Engineer: The target is a HigB family toxin of a type II toxin-antitoxin system, from Sphaerotilaceae.

Target sequence: MNVVSQTRLRLFWTTHPTAKGSLANWYRTVSHARWTCFADVRKTYNSADLVGNFVVFNIGDYFRVVVDIAYATRHVYIKHVFTHPEYERWNP

Starting antibody Fv: VH: QVQLVQSGAEVKKPGSSVKVSCKASGYTFTRYVINWVRQAPGQGLEWMGWILAYDGSPYYNPKFKGRVTITADKSTSTAYMELSSLRSEDTAVYYCARGYDYTPLSYWGQGTTVTVSS VL: DIVMTQSPDSLAVSLGERATINCRSSQSLDDDDDIIFLEWYQQKPGQPPKLLIYKASTRASGVPDRFSGSGSGTDFTLTISSLQAEDVAVYYCFHEGVLIDTFGGGTKVEIK

This is the structural model for those sequences.
Amino acid sequence: MNVVSQTRLRLFWTTHPTAKGSLANWYRTVSHARWTCFADVRKTYNSADLVGNFVVFNIGDYFRVVVDIAYATRHVYIKHVFTHPEYERWNP
Amino acid sequence: QVQLVQSGAEVKKPGSSVKVSCKASGYTFTRYVINWVRQAPGQGLEWMGWILAYDGSPYYNPKFKGRVTITADKSTSTAYMELSSLRSEDTAVYYCARGYDYTPLSYWGQGTTVTVSS
Amino acid sequence: DIVMTQSPDSLAVSLGERATINCRSSQSLDDDDDIIFLEWYQQKPGQPPKLLIYKASTRASGVPDRFSGSGSGTDFTLTISSLQAEDVAVYYCFHEGVLIDTFGGGTKVEIK
């Protein structure tokens, strides 16, 4: 998949440096993935959730990545990177 | 008072391995990434990889084709870089560096000279 | 992988004159967010590199005002507005990627 707005990962680990390893691994996995539907996403990340039109990834116990996926064009748009408390306050 | 103190200079034969240490002090070792950077004589800087001691996650420059191994020992607050199958082209000064805020290379070790010769 | 290309390889400038160093990336470093992960380092002989500029245009603490960074997209510039004797060094641009970090080839600045 083509991952867009990847600067949001770098911005997040600027203030949360312990997130860098797990977020870098997520980015590598998604960059090599060939997802055509949400069922394919769940084969890679079985804990991934649909929340409205967004896909939410659980990255360890502490972090969430919120994306919009355009399957036809193979694009993954990073919308938010959150700590768990930030995600709990978020209203899509 | 962040300090990165590296191991001493080494002379190696082609085909052997070298392991350079980087002892960190003045901060919580597990919270920050350690980068490894090298510089051959008269040449530019080359990024080799990084490690986050928090989870032991290493990431490598693919130019080294699996010859580099980066590790961290939490009990001694020490990062290591091992380069195998040494060639004369691997003669360089090897640096470790730690990030701060927006910058991945804010604090640098003193460098370790590795010479590869027959 | 992003390639960082610096020009020129070497530059001779008279004391008090302007030095201009260019860095080009093979891909845009701009995302939809206004933060650019592009840095400039100064390296003097026998020393480790020293951070000068981060976020393309922000001076690091203790860096003199004569150093400035500019640019966006694929084209970035380090400017030394009035070259001093202590500015003789090699200058490197650097990009932090998500997986791969990359240095430019370096630019040696000398006094003419």
């Amino acid at each position: 998949m083509n991952v867009v707005s990847q600067t949001r990962l770098r911005l997040f680990w600027t203030t949360h440096p312990t997130a860098k390893g797990s977020l870098a691994n997520w980015y590598r996995t998604v960059s090599h993935a060939r997802w055509t539907c949400f069922a394919d996403v769940r084969k890679t990340y079985n804990s991934a959730d649909l929340v409205g039109n967004f896909v939410v990834f659980n990255i360890g116990d502490y972090f969430r990545v919120v994306v919009d996926i355009a399957y036809a064009t193979r694009h993954v748009y990073i919308k938010h990177v959150f700590t768990h408390p930030e995600y709990e306050r978020w209203n899509p | 008072q962040v300090q990165l103190v590296q191991s001493g200079a080494e002379v190696k034969k082609p085909g052997s391995s070298v392991k350079v240490s980087c002892k960190a002090s003045g901060y919580t070792f597990t919270r920050y990434v350690i980068n490894w950077v090298r510089q051959a004589p008269g040449q530019g800087l080359e990024w080799m990889g990084w490690i986050l001691a928090y989870d032991g996650s290493p990431y490598y420059n693919p130019k080294f084709k699996g010859r580099v191994t980066i590790t961290a020992d939490k009990s001694t607050s020490t990062a290591y870089m091992e380069l195998s199958s040494l060639r004369s082209e691997d003669t360089a000064v090897y640096y470790c560096a730690r990030g701060y805020d927006y910058t991945p290379l804010s604090y640098w070790g003193q460098g370790t000279t590795v010479t590869v010769s027959s | 992988d992003i390639v960082m290309t610096q020009s020129p390889d070497s530059l001779a400038v008279s004391l008090g004159e302007r030095a201009t160093i260019n860095c080009r990336s093979s891909q845009s470093l701009d995302d939809d967010d206004d933060i650019i992960f592009l840095e400039w380092y100064q390296q003097k002989p026998g020393q480790p590199p020293k951070l000068l500029i981060y976020k393309a245009s922000t001076r690091a603490s203790g860096v003199p005002d004569r150093f400035s960074g500019s640019g966006s997209g694929t084209d970035f510039t380090l400017t030394i507005s009035s070259l001093q004797a202590e500015d003789v060094a090699v200058y490197y641009c650097f990009h932090e990627g998500v997986l791969i970090d990359t240095f430019g080839g370096g630019t040696k600045v000398e006094i003419k």

Analyst: The structures are predicted, and every change in binding is computed from them rather than measured.

Engineer: Numbering sequentially along each chain, what does light-chain V98->H in CDR-L3 do?

Analyst: Computed binding goes down sharply. Valine nestles against the target's Q6, L9, W13 and Y27, while the histidine variant cannot be placed reliably. A larger, polar ring probably fits poorly in this mostly hydrophobic patch.

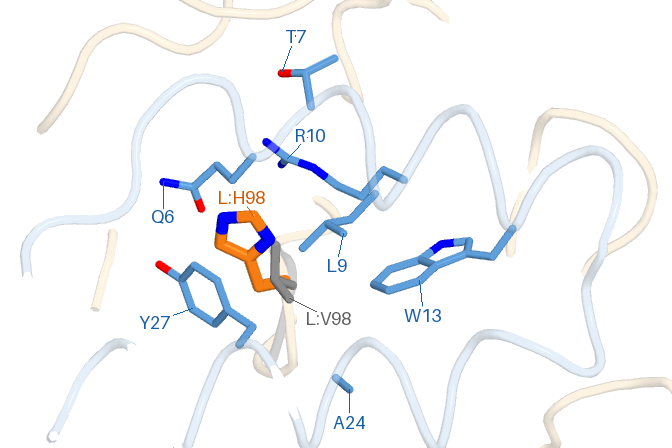
Light-chain V98->H is overlaid on the earlier pose, with the old side chain gray, the new one orange, and target residues including L9, W13 and Y27 blue. In every panel, a dashed line is a polar contact in that particular model; a bond that most other predictions lack is treated as absent in the text.

Engineer: What about light-chain V98->I?

Analyst: Computed binding is about the same, so valine stays. Isoleucine keeps the same partners and adds the target's R10, while light-chain D33 meets target T7. The patch seems to accept a slightly larger branched hydrocarbon without rewarding it.

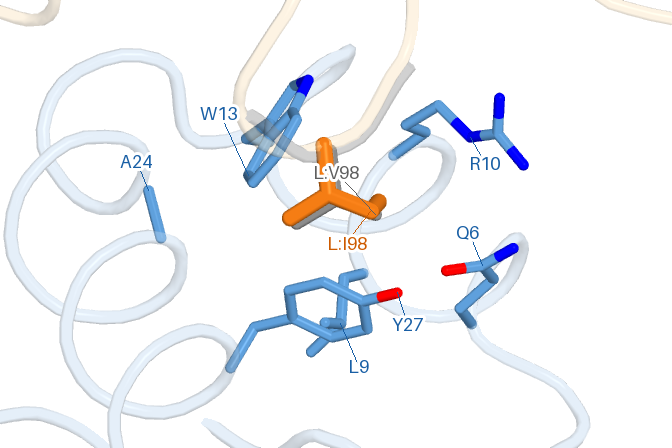
Light-chain V98->I is shown among target Q6, L9, R10, W13 and Y27.

Engineer: And light-chain D33->E, in CDR-L1?

Analyst: It is predicted to bind better and becomes the best design so far. Aspartate forms a salt bridge with the target's R8 and rests against L11. Glutamate preserves both interactions and also lies along T7 and R8. Its extra methylene plausibly adds reach and contact surface while keeping the charge pair.

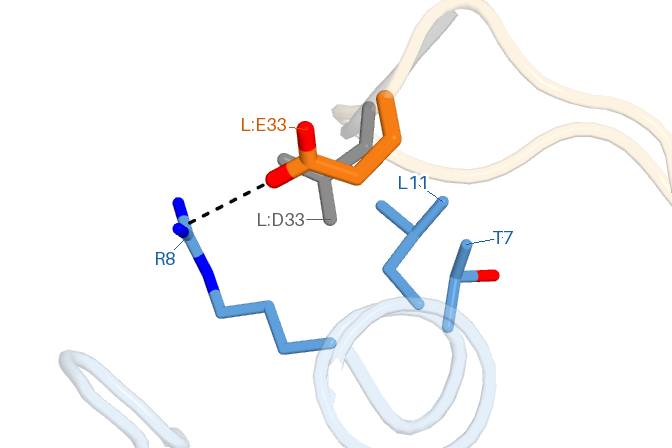
Light-chain D33->E appears beside target T7, R8 and L11.

Engineer: How does heavy-chain D101->L in CDR-H3 fare?

Analyst: Computed binding hardly moves, and the mutation is dropped. Both side chains only graze the target's T14, so leucine probably has little surface to bury. A new contact between light-chain D32 and target S5 brings no evident benefit.

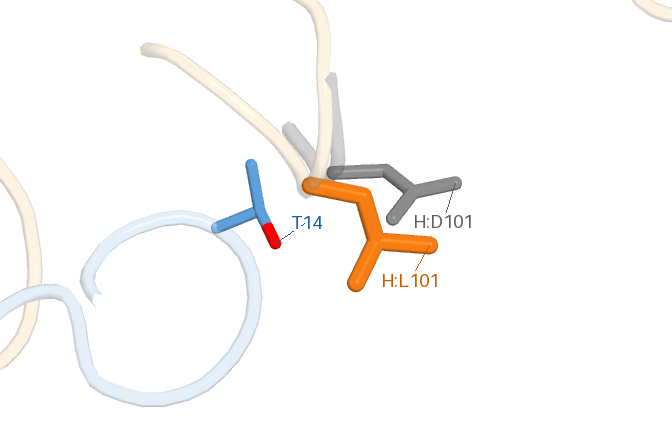
Heavy-chain D101->L is shown near target T14.

Engineer: What happens with light-chain F37->L in CDR-L1?

Analyst: The variant is predicted to bind far worse. Phenylalanine spans T7, R10, L11 and T14 on one face of a target helix. With leucine, no dependable arrangement of the complex emerges. Being hydrophobic is apparently insufficient here, and the broad, flat ring may be needed to cover those successive turns.

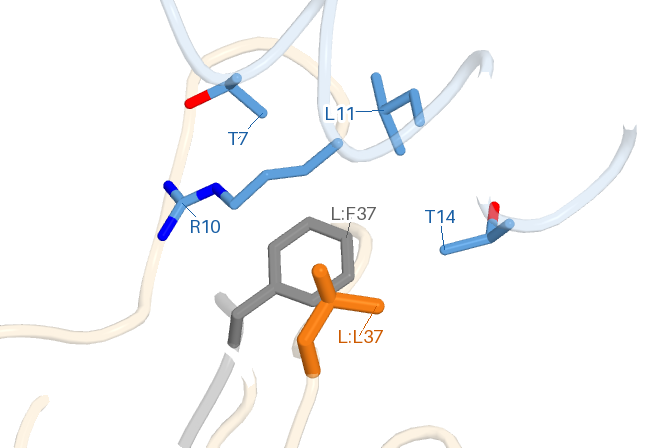
Light-chain F37->L is drawn with target T7, R10, L11 and T14.

Engineer: In the same loop, what about light-chain D31->Y?

Analyst: Computed binding goes down. Aspartate sits against the target's S5 and T7, hydrogen bonding to the backbone of Q6 and T7 and to the T7 side chain. Tyrosine contacts Q6 and T7 but trades that network for a hydrogen bond to Q6. A compact carboxylate suits the exposed backbone amides at the start of a helix, which may explain the loss.

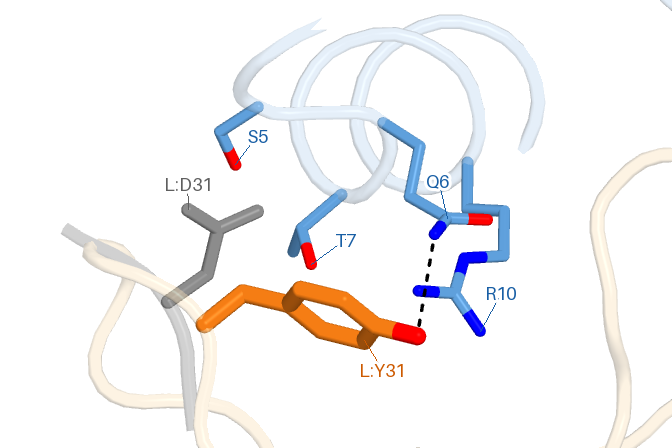
Light-chain D31->Y appears with target S5, Q6, T7 and R10.

Engineer: This round combines heavy-chain V33->E in CDR-H1 with light-chain E96->R and L99->M in CDR-L3. What is the result?

Analyst: Computed binding goes down steeply, and the variant has no trustworthy placement. Beforehand, heavy-chain V33 touches target K20, light-chain E96 forms a salt bridge with that lysine and a hydrogen bond with target W13, and light-chain L99 covers target A24, Y27 and R28. Reversing the charge facing K20 is a plausible cause, but no mutation is isolated. None is kept.

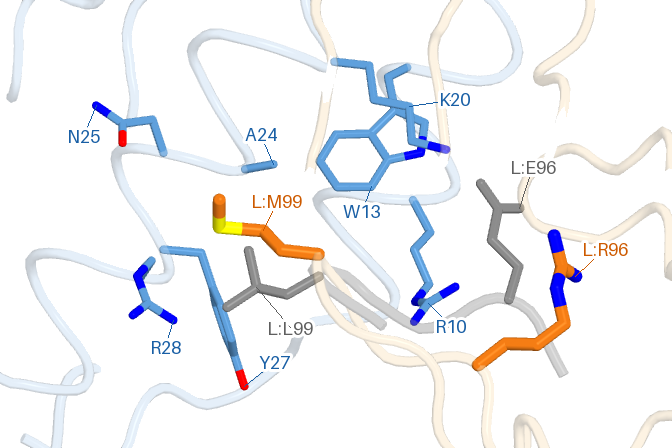
Light-chain L99->M and E96->R are shown with target residues including W13, K20, A24, Y27 and R28.

Engineer: What does heavy-chain R31->G do in CDR-H1?

Analyst: It is predicted to bind much worse. Arginine and glycine both only skim the target's P17 and T18, though heavy-chain Y59 loses a contact with target N25. The contacts do not explain so large a drop. Glycine might loosen the loop, but that is conjecture.

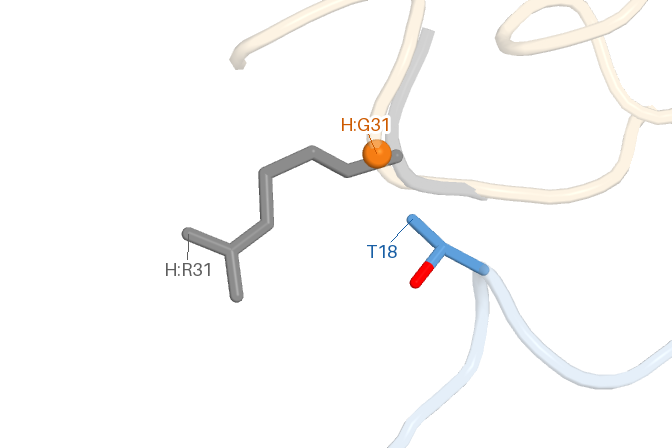
Heavy-chain R31->G is drawn near target T18.

Engineer: And heavy-chain L52->A, in CDR-H2?

Analyst: Computed binding goes up, so alanine joins light-chain E33 in the best design so far. Leucine leans on the target's T18, whereas alanine just brushes G21. Light-chain V98 gains contact with target R10, while heavy-chain Y59 loses target A24 and N25, including a backbone hydrogen bond. The smaller residue may let the interface settle differently, although the contacts alone do not account for the gain.

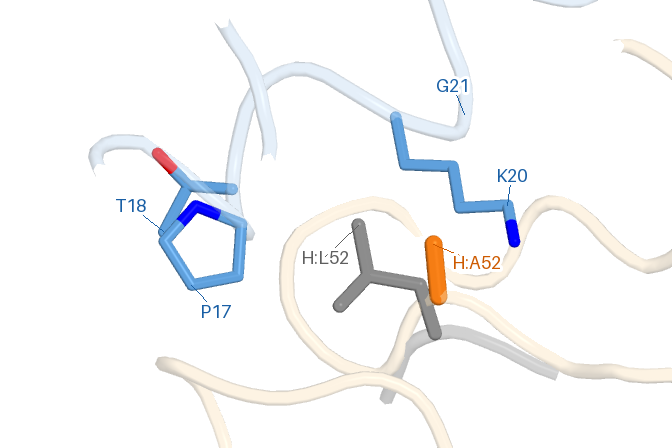
Heavy-chain L52->A appears alongside target P17, T18, K20 and G21.

Engineer: What comes of heavy-chain Y59->F and Y102->F together with light-chain H95->R?

Analyst: Computed binding stays about level, and the set is left behind. In the heavy chain, CDR-H2 position 59 still touches target R28, and CDR-H3 position 102 adds target L11 to its T14 contact. In CDR-L3, histidine scarcely reaches target R10, whereas arginine puts a like charge near it. Added packing and repulsion could cancel, or each could matter little.

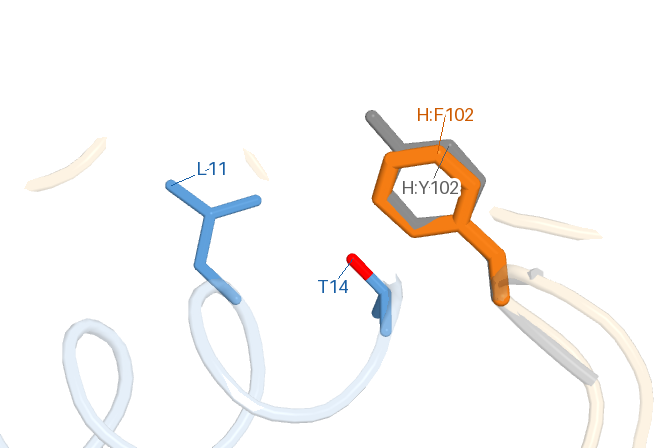
Heavy-chain Y102->F is shown with target L11 and T14.

Engineer: How about heavy-chain D101->K with light-chain I35->V and D101->N?

Analyst: The combination is predicted to bind better, and all three carry forward. Heavy-chain position 101 remains at the fringe of target T14, light-chain V35 in CDR-L1 keeps isoleucine's contact with target L11, and light-chain position 101 in CDR-L3 gives up a faint contact with target K20. Elsewhere, light-chain D32 gains a salt bridge to target R8, and light-chain V98 gains contact with target L9. The benefit may be indirect and cannot be assigned to any one mutation.

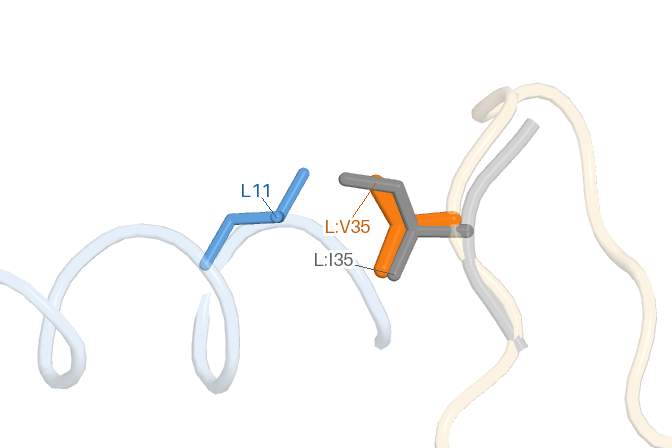
Light-chain I35->V is drawn beside target L11.

Engineer: What follows from light-chain D32->S in CDR-L1?

Analyst: Computed binding is essentially unchanged, and aspartate stays. Serine loses the hydrogen bond to the target's S5 and the salt bridge to R8, keeping only a glancing touch on S5. That bridge appears dispensable, perhaps because light-chain E33 also pairs with the same arginine.

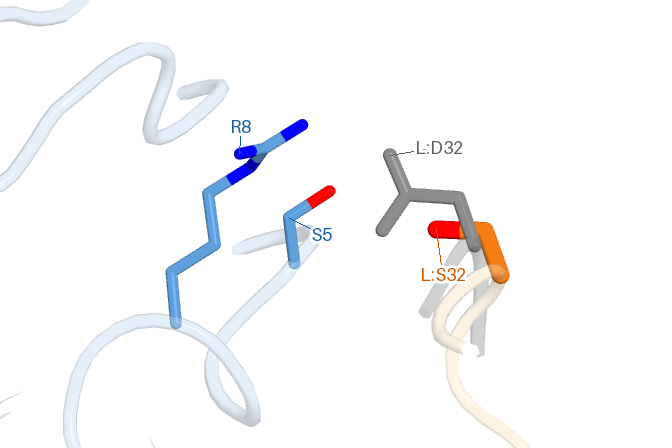
Light-chain D32->S appears with target S5 and R8.

Engineer: And heavy-chain T30->K, in CDR-H1?

Analyst: It is predicted to bind about equally well and is not adopted. Either residue makes only marginal contact with the target's T18, so the added charge probably stays in solvent.

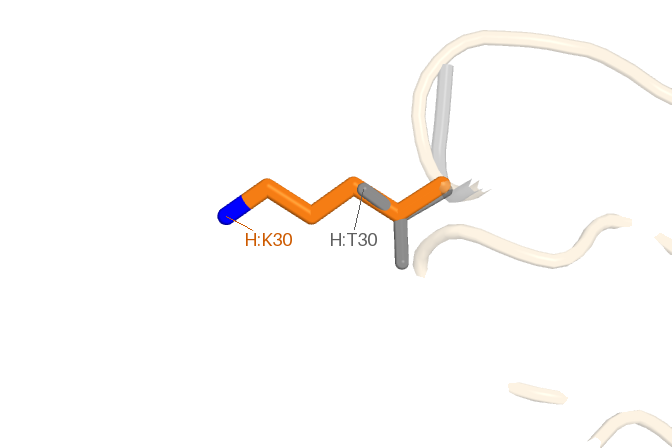
Heavy-chain T30->K is shown with no target residue close enough to draw.

Engineer: What about a round with heavy-chain Y54->R and Y102->D plus light-chain L99->G?

Analyst: Computed binding goes down a long way, and the set is discarded. Heavy-chain R54 in CDR-H2 keeps tyrosine's contact with target T18, but heavy-chain D102 nearly lets go of target T14, and light-chain G99 abandons target A24, Y27 and R28. Hydrogen bonds from heavy-chain D55 to the target's S22 backbone and from light-chain E96 to target W13 also vanish, despite some new contacts elsewhere. Lost hydrophobic coverage is a likely contributor, though the mutations' effects cannot be separated.

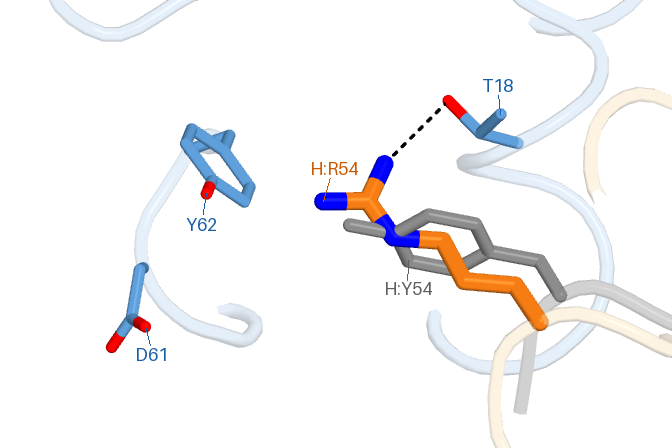
Heavy-chain Y54->R is drawn with target T18, D61 and Y62.

Engineer: What does heavy-chain K101->F do?

Analyst: Computed binding holds roughly steady, so lysine remains. Lysine grazes the target's T14, and phenylalanine only skirts T14 and T15. As with leucine earlier, a hydrophobic side chain seems to find little to bury at this CDR-H3 position.

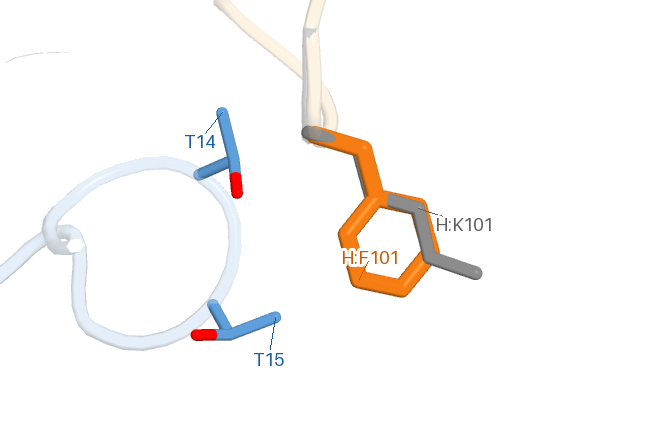
Heavy-chain K101->F appears near target T14 and T15.

Engineer: Which design is best overall?

Analyst: The one carrying heavy-chain L52->A and D101->K with light-chain D33->E, I35->V and D101->N. It is predicted to bind far better than the start, and its interface is modelled with confidence.

Final sequence: VH: QVQLVQSGAEVKKPGSSVKVSCKASGYTFTRYVINWVRQAPGQGLEWMGWIAAYDGSPYYNPKFKGRVTITADKSTSTAYMELSSLRSEDTAVYYCARGYKYTPLSYWGQGTTVTVSS VL: DIVMTQSPDSLAVSLGERATINCRSSQSLDDDEDVIFLEWYQQKPGQPPKLLIYKASTRASGVPDRFSGSGSGTDFTLTISSLQAEDVAVYYCFHEGVLINTFGGGTKVEIK

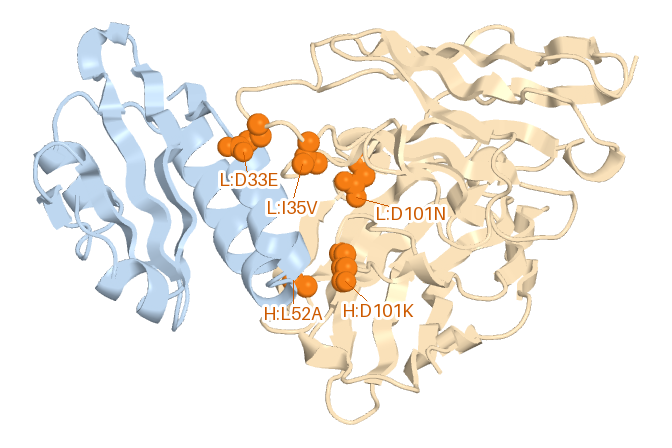
The final complex shows the target in pale blue and the binder in pale orange, with side chains that differ from the start as orange spheres.

Engineer: So what does this target want from a binder?

Analyst: The predictions favor acidic residues around target S5 to R8: a compact aspartate at light-chain 31 for the helix start, and the longer glutamate at light-chain 33 for R8. Along the helices, they favor an aromatic ring at light-chain 37 and valine or isoleucine at light-chain 98. Light-chain E96 facing target K20, light-chain L99 against target Y27 and an aromatic residue at heavy-chain 102 also look worth keeping, though that evidence comes from combined mutations.

Heavy-chain 52 does better in the predictions as alanine than as leucine, while heavy-chain 30 and 101 and light-chain 32 tolerate the single mutations tried. The predictions disfavor tyrosine at light-chain 31, leucine at light-chain 37, histidine at light-chain 98, and glycine at heavy-chain 31, even though that position scarcely meets the target.